Interviewer: The target is isopentenyl-diphosphate delta-isomerase, an enzyme of isoprenoid biosynthesis.

Its sequence: MEKVILVDERDNIVGTMEKLEAHKKGLLHRAFSILLFNSKGELLLQKRAASKYHSAGLWTNACCSHPLPEESMEHATRRKLLQEMGIDLQPEYAYKFIYKARLDNDLTEHELDHVFTAVFDGTPVINTDEVEAWKYIDIASLKQDIADNPDHYTFWFKLILDHPELALLPV

The starting minibinder, 78 residues long: SYFIVDSEEFLEIIRLFLESKGLPPDEMSVDDYWEYLQDQENFREFEEFARKYLIENGELDPDDDGFLVFVTDESDLQ

Computed backbone of the complex, before any changes:
């Protein structure tokens, strides 16, 4: 069973727990989200596979997941990006934030989400067990599509895009 | 569906909620707010309070049954 790293609000490790149990109990745990931009400033998105336990079939940032116990964020981000999108690079930390939401399926998302970024100009090789589709999209078109079709996108992706620190990132 | 309560509004609502419970938000950090909400019943009560607040302020339709997403930016943590 996959475990997550439990943290306090200051990102200090307070324990580990099986991933599903942490979501059932609504406990704060480490997570990361990876944003990949190409040299034209377009964002690489993934469409979550139909088999995902929540938010299946929704569009989101290039990769989001959790570090394993005793795994650094740097190692985890590189590992999952390769596993899901076939992209081998080391993204760079940008910012972090906490969110909490009680979902419809008796699960609670409670994450200290660490946002990482990198430039990637290639074509991903998706792992279809995790990722159904991919695309590049310019930021203006993306924001318009989210406004017109909010239910097509994960809620954490909207949080990430609306965060003031994102406006300060080089593109 | 969902409704996002950004960090500034979360902090406003949680302070009002804690006051309604007889707790002193001005003596508590943002970390203390999240610690209070770790209890499932406290979070459920807070969600109900927040939904009522948002409806009363015209930010949320009374018929909207989507979940609320509460956010705290790193710069707002103590």
């Amino acid at each position: 069973m996959e475990k997550v790293i439990l943290v306090d609000e200051r990102d200090n490790i307070v324990g580990t727990m099986e991933k599903l149990e942490a979501h059932k109990k609504g406990l704060l745990h480490r997570a990361f989200s990876i944003l990949l931009f190409n040299s034209k400033g377009e964002l690489l998105l993934q469409k979550r596979a139909a088999s995902k336990y929540h938010s299946a079939g929704l569009w989101t940032n290039a990769c989001c997941s959790h570090p394993l116990p005793e795994e650094s964020m740097e190692h985890a981000t590189r590992r999952k990006l390769l596993q899901e999108m076939g992209i081998d690079l080391q993204p760079e930390y940008a910012y972090k934030f906490i969110y909490k939401a009680r979902l419809d399926n008796d699960l609670t998302e409670h994450e200290l989400d660490h946002v990482f970024t990198a430039v990637f100009d290639g074509t991903p090789v998706i792992n279809t067990d995790e990722v159904e589709a991919w695309k590049y999209i310019d930021i203006a078109s993306l924001k318009q599509d989210i406004a017109d079709n909010p239910d097509h996108y994960t809620f954490w992706f909207k949080l990430i895009l609306d965060h003031p620190e994102l406006a300060l990132l080089p593109v | 569906s969902y409704f996002i309560v950004d960090s500034e509004e979360f902090l406003e609502i949680i302070r009002l909620f804690l006051e309604s419970k007889g707790l002193p938000p001005d003596e508590m950090s943002v970390d203390d707010y999240w610690e209070y909400l770790q209890d499932q019943e406290n979070f459920r009560e807070f969600e109900e309070f927040a939904r009522k607040y948002l409806i009363e302020n015209g930010e949320l339709d009374p018929d909207d049954d989507g979940f609320l997403v509460f956010v705290t930016d790193e710069s707002d943590l103590q």

Where does the binder sit?

Designer: Its second strand pairs with the target strand carrying Ile98 and Lys100. Its strands also cover the target's Phe155 and Leu159, while its helices reach Glu9, Arg10 and Arg102. All structures and outcomes here are computed, with no experiment to support them.

Interviewer: How does the mutant with Y2F and R44Y stack up against the starting baseline?

Designer: Ahead of it in predicted binding, so both edits stay. On the binder's first strand, Phe2 keeps tyrosine's contact with target Phe155 and adds Leu103. On its third helix, Tyr44 rests against target Arg102, which arginine only grazed. Better hydrophobic packing and less charge repulsion are both plausible, but neither edit can be credited alone.

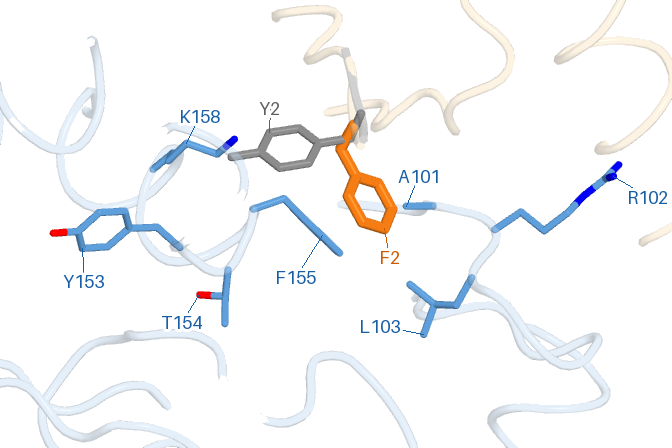
Y2F, with the old side chain gray, the new one orange, and target residues including Leu103 and Phe155 blue. The close-ups each come from a single predicted structure, whose polar contacts are dashed; some don't hold up in repeat predictions, and the text doesn't count them.

Interviewer: True or false: V69F would outperform this new baseline.

Designer: False, it is predicted to bind far worse. Binder Val69, on the second strand, touches target Tyr99, Ala101 and Phe155. Phenylalanine adds Leu103, but binder Glu47 loses its salt bridge to target Arg102. The larger ring may push the partners out of alignment.

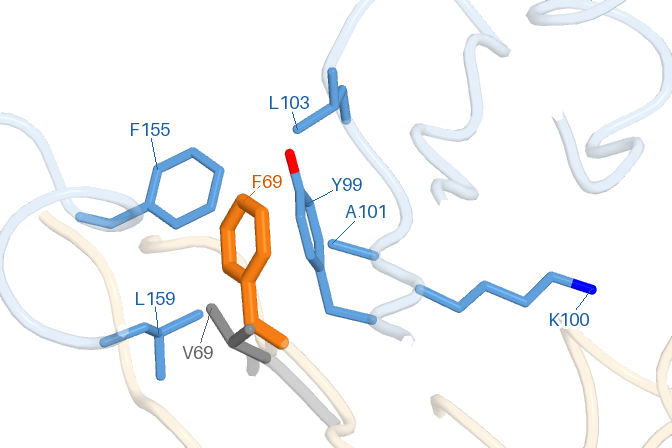
V69F among target Tyr99, Ala101, Leu103 and Phe155.

Interviewer: What does F70Q do to affinity?

Designer: It sharply reduces predicted affinity. Binder Phe70, on the second strand, pairs its backbone with that of target Lys100, and the mutant cannot be placed reliably. Glutamine could make the same hydrogen bond, so that contact doesn't explain the loss. Perhaps the ring supports the binder's fold.

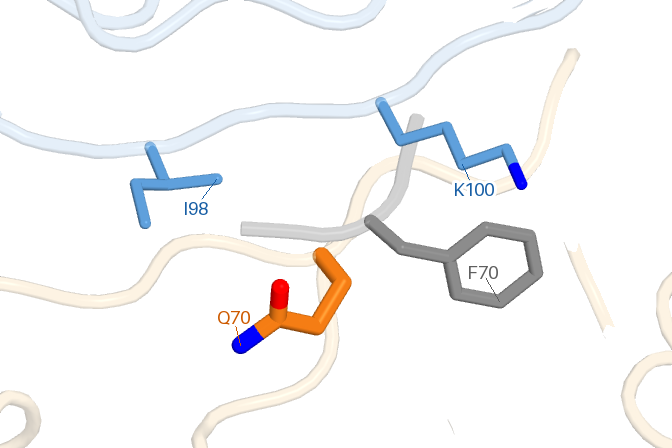
F70Q beside target Ile98 and Lys100.

Interviewer: How do S1Y and E47I together compare with the baseline?

Designer: Far behind it in modelled binding, with no dependable docking arrangement. Binder Ser1 only brushes target Asp151, whereas Glu47, on the third helix, forms the salt bridge with target Arg102. Removing that charge is a likely cost, though the bulky terminal tyrosine could contribute.

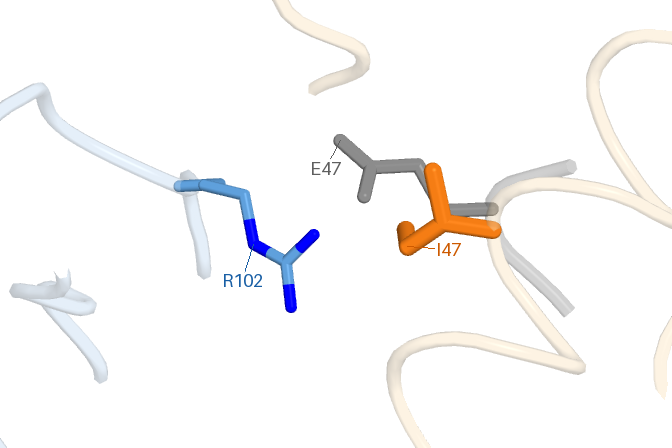
E47I beside target Arg102.

Interviewer: True or false: F43I would bind better than the baseline.

Designer: False, it is expected to underperform by a wide margin. Binder Phe43 lies against target Lys100 from the third helix, and with isoleucine the binder's placement becomes uncertain. A side chain branched near the backbone may fit this helical position poorly.

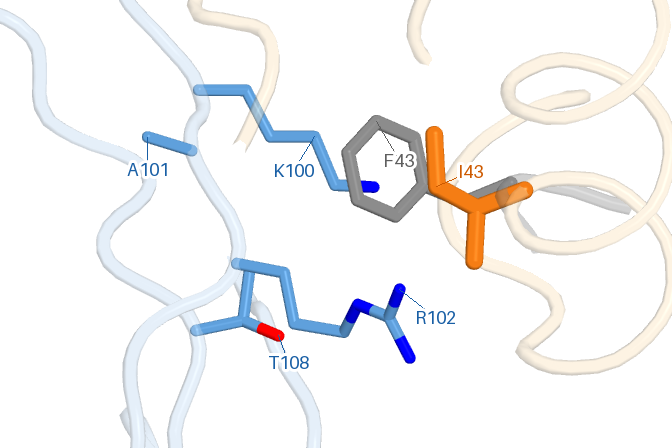
F43I near target Lys100, Ala101, Arg102 and Thr108.

Interviewer: What does S1G do to affinity?

Designer: It leaves predicted affinity about the same, and the baseline keeps serine. The binder's glancing contact with target Asp151 disappears, which suggests it contributes little.

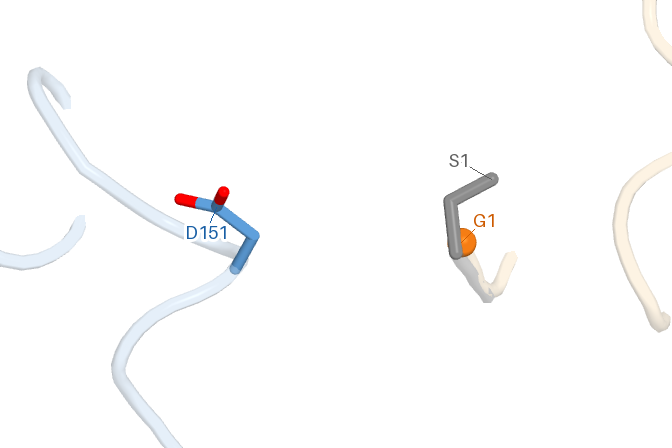
S1G near target Asp151.

Interviewer: How does F43G stack up?

Designer: Behind the baseline in computed binding. Glycine hardly reaches target Lys100, where the ring used to rest, and binder Gln40 loses its hydrogen bonds to target Lys100 and Thr108. Binder Gln38 gains contact with target Leu27, apparently too little to compensate.

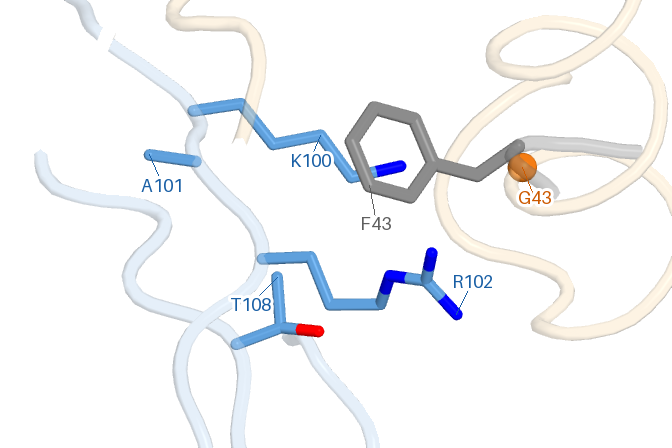
F43G near target Lys100 and Thr108.

Interviewer: True or false: V71S would outperform the baseline.

Designer: True, it is predicted to bind better, and the edit is carried forward. On the binder's second strand, Ser71 retains valine's contact with target Leu159 and adds Tyr99. Nearby, binder Phe67 shifts from target Asp104 toward Ala101 and Phe155. The smaller side chain may let the paired strands settle more comfortably.

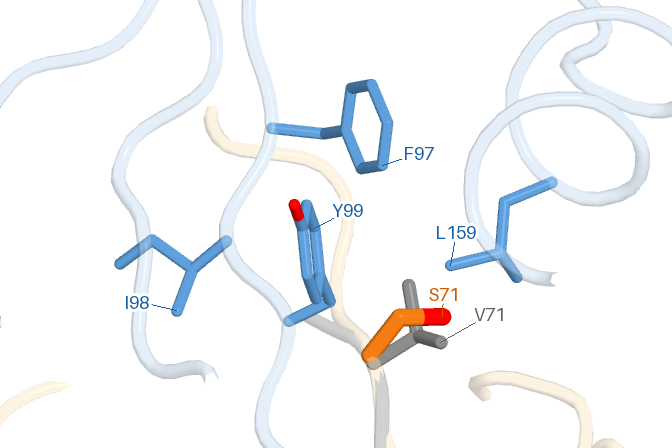
V71S beside target Tyr99 and Leu159.

Interviewer: What happens to affinity with W34Y?

Designer: It falls steeply in the prediction. From the binder's second helix, Trp34 spans target Glu9, Ile98, Tyr99 and Lys100. Tyrosine keeps only Glu9, and binder Gln38 loses target Leu27. The broad indole seems to bridge the target's loop and strand in a way a single ring cannot.

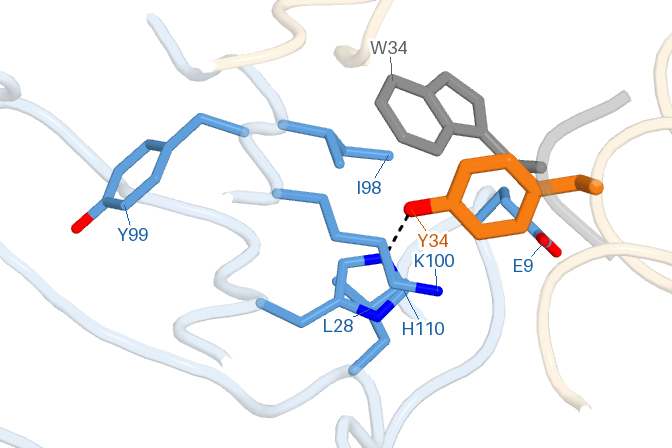
W34Y among target Glu9, Ile98, Tyr99 and Lys100.

Interviewer: Where does F67K stand against the baseline?

Designer: Ahead in predicted binding, so it becomes the baseline. Binder Phe67, on the second strand, touches target Ala101, Arg102, Leu103 and Phe155. Lysine keeps only Arg102 from that set but forms a salt bridge with target Asp104. Meanwhile, binder Phe2 picks up target Leu103, and binder Trp34 reaches target His110. The charge pair probably outweighs the ring's packing, especially with Phe2 covering part of that surface.

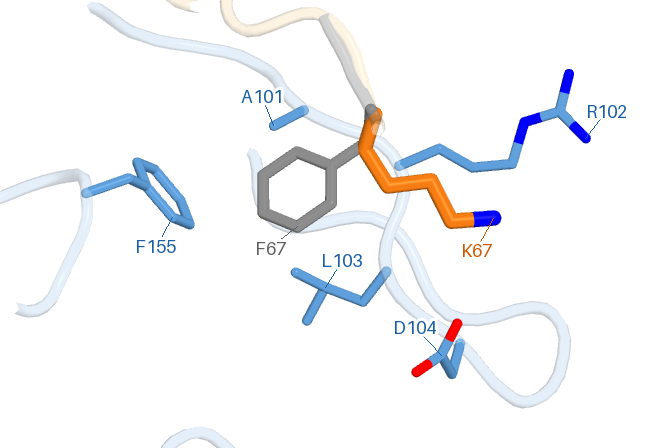
F67K near target Arg102, Leu103 and Asp104.

Interviewer: True or false: V69A would improve on that.

Designer: False, its modelled binding is weaker. Binder Val69 now touches target Ala101, Phe155 and Leu159, while alanine reaches only Phe155. Alanine seems to underfill a space that phenylalanine overfills.

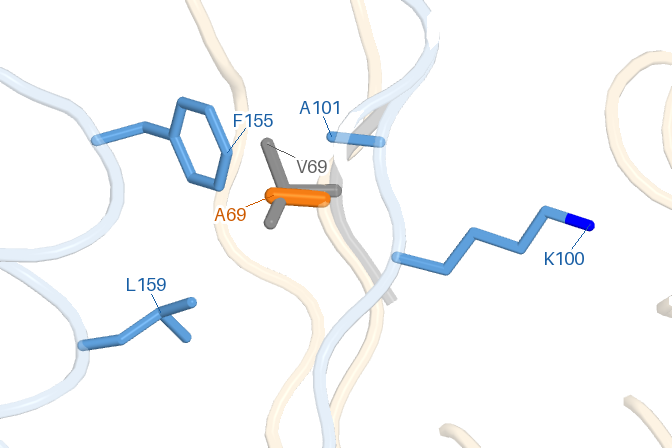
V69A beside target Ala101, Phe155 and Leu159.

Interviewer: What do S1G and T72L together do to affinity?

Designer: They greatly reduce predicted affinity. Binder position 1 still skims target Asp151, and position 72, on the second strand, keeps its backbone hydrogen bond with target Ile98. However, binder Trp34 loses target Tyr99 and His110. Since S1G alone is neutral on an earlier baseline, suspicion falls on leucine.

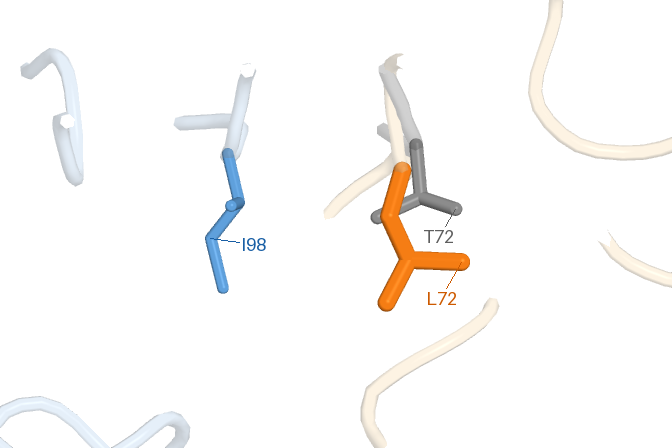
T72L beside target Ile98.

Interviewer: How does E19K with T72L compare?

Designer: Far behind the baseline in computed binding. Neither residue at position 19, on the binder's first helix, makes a lasting target contact. Leu72 keeps the backbone pairing, but binder Trp34 again loses target Tyr99, and binder Gln38 loses its hydrogen bond to the backbone of target Leu28. The shared edit points toward T72L, without isolating it.

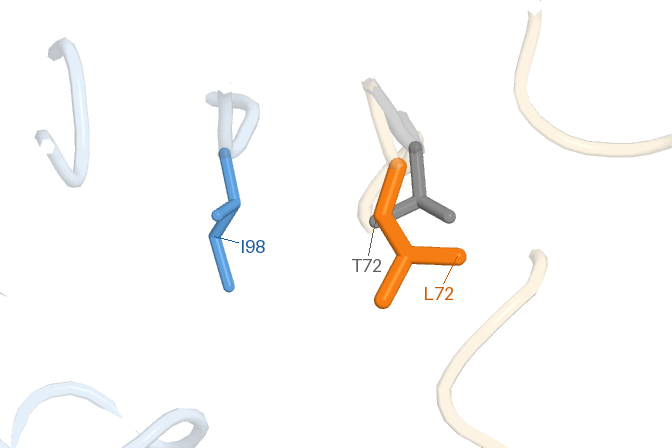
T72L with target Ile98.

Interviewer: True or false: Q40N would outperform the baseline.

Designer: False, the two roughly tie in predicted binding, and glutamine stays. Binder Gln40, on the third helix, rests against target Lys25 and hydrogen bonds to Lys100 and Thr108. The shorter asparagine keeps the Lys100 bond and trades Thr108 for bonds to the backbone of target Lys24 and Lys25. The two amides seem to find similarly useful partners.

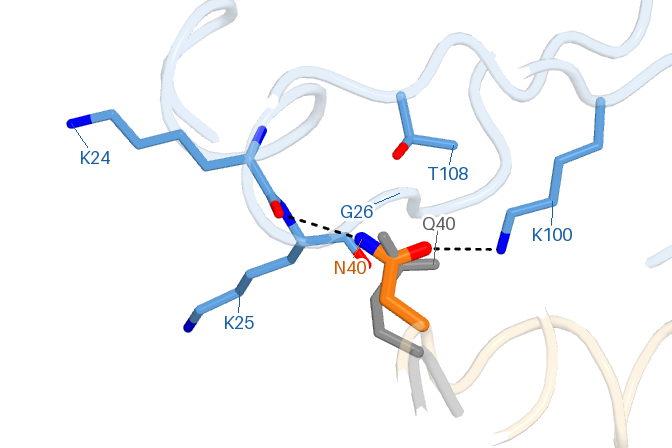
Q40N among target Lys24, Lys25, Lys100 and Thr108.

Interviewer: What does T72L alone do to affinity?

Designer: It sharply lowers predicted affinity, so this edit suffices for a large loss. The backbone bond to target Ile98 survives, but binder Trp34 loses target Tyr99 and binder Asp31 stops resting against target Glu9. Threonine favors strands and may help position the binder's second helix, although its own contact doesn't reveal the cause.

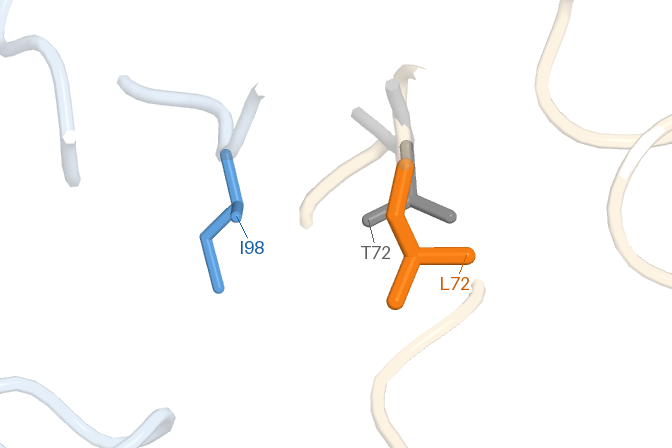
T72L next to target Ile98.

Interviewer: How does S71V, which restores the starting residue, stack up?

Designer: Behind the baseline in modelled binding. Valine keeps serine's contacts with target Tyr99 and Leu159 and adds Phe97, yet binder Trp34 loses target Tyr99. That agrees with the earlier preference for serine, and suggests that extra packing at one position can cost a better fit elsewhere.

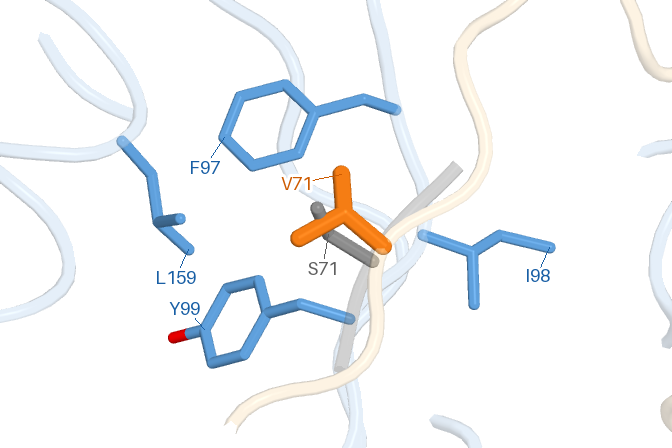
S71V beside target Phe97, Tyr99 and Leu159.

Interviewer: True or false: L37I together with S71V would beat the baseline.

Designer: False, this mutant is expected to bind less well. On the binder's second helix, Ile37 preserves leucine's backbone hydrogen bond to target Lys100. Binder Val71 touches only target Leu159, and both it and binder Trp34 lose target Tyr99. Since S71V is unfavorable alone, the effect of L37I remains unclear.

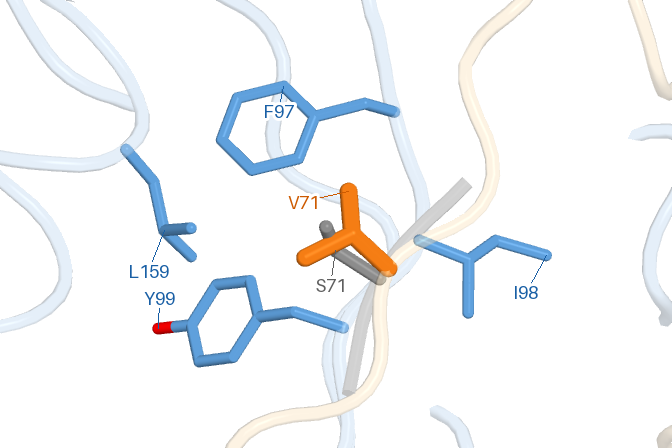
S71V near target Phe97, Ile98, Tyr99 and Leu159.

Interviewer: Which design comes out best overall?

Designer: The one carrying Y2F, R44Y, F67K and V71S. It is predicted to bind far better than the start, with a confidently modelled interface.

Its sequence: SFFIVDSEEFLEIIRLFLESKGLPPDEMSVDDYWEYLQDQENFYEFEEFARKYLIENGELDPDDDGKLVFSTDESDLQ

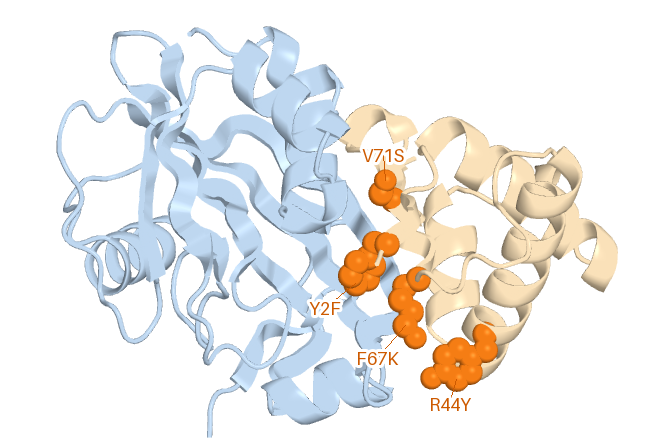
The final complex, with the target pale blue, the binder pale orange, and the side chains that differ from the start as orange spheres.

Interviewer: So what does this target want from a binder?

Designer: The predictions favor a binder strand that pairs with the target's Lys96, Ile98 and Lys100 through the backbones of binder Glu74, Thr72 and Phe70. Side chains matter even there, since glutamine at 70 and leucine at 72 are both costly. Along that strand, they favor a medium hydrophobic residue such as valine at 69, a small serine at 71, and lysine at 67 facing target Asp104. Binder Phe2 and Ile4 cover the adjoining surface around target Leu103, Phe155 and Leu159.

On the binder's helices, they favor tryptophan at 34 to span target Glu9 and the paired strand, an amide at 40, and phenylalanine at 43 against target Lys100. Binder Tyr44 and Glu47 suit target Arg102, though neither is changed alone. The things to avoid are a much larger or smaller residue at 69, valine at 71, a smaller ring at 34, loss of the ring at 43, and probably loss of the negative charge at 47.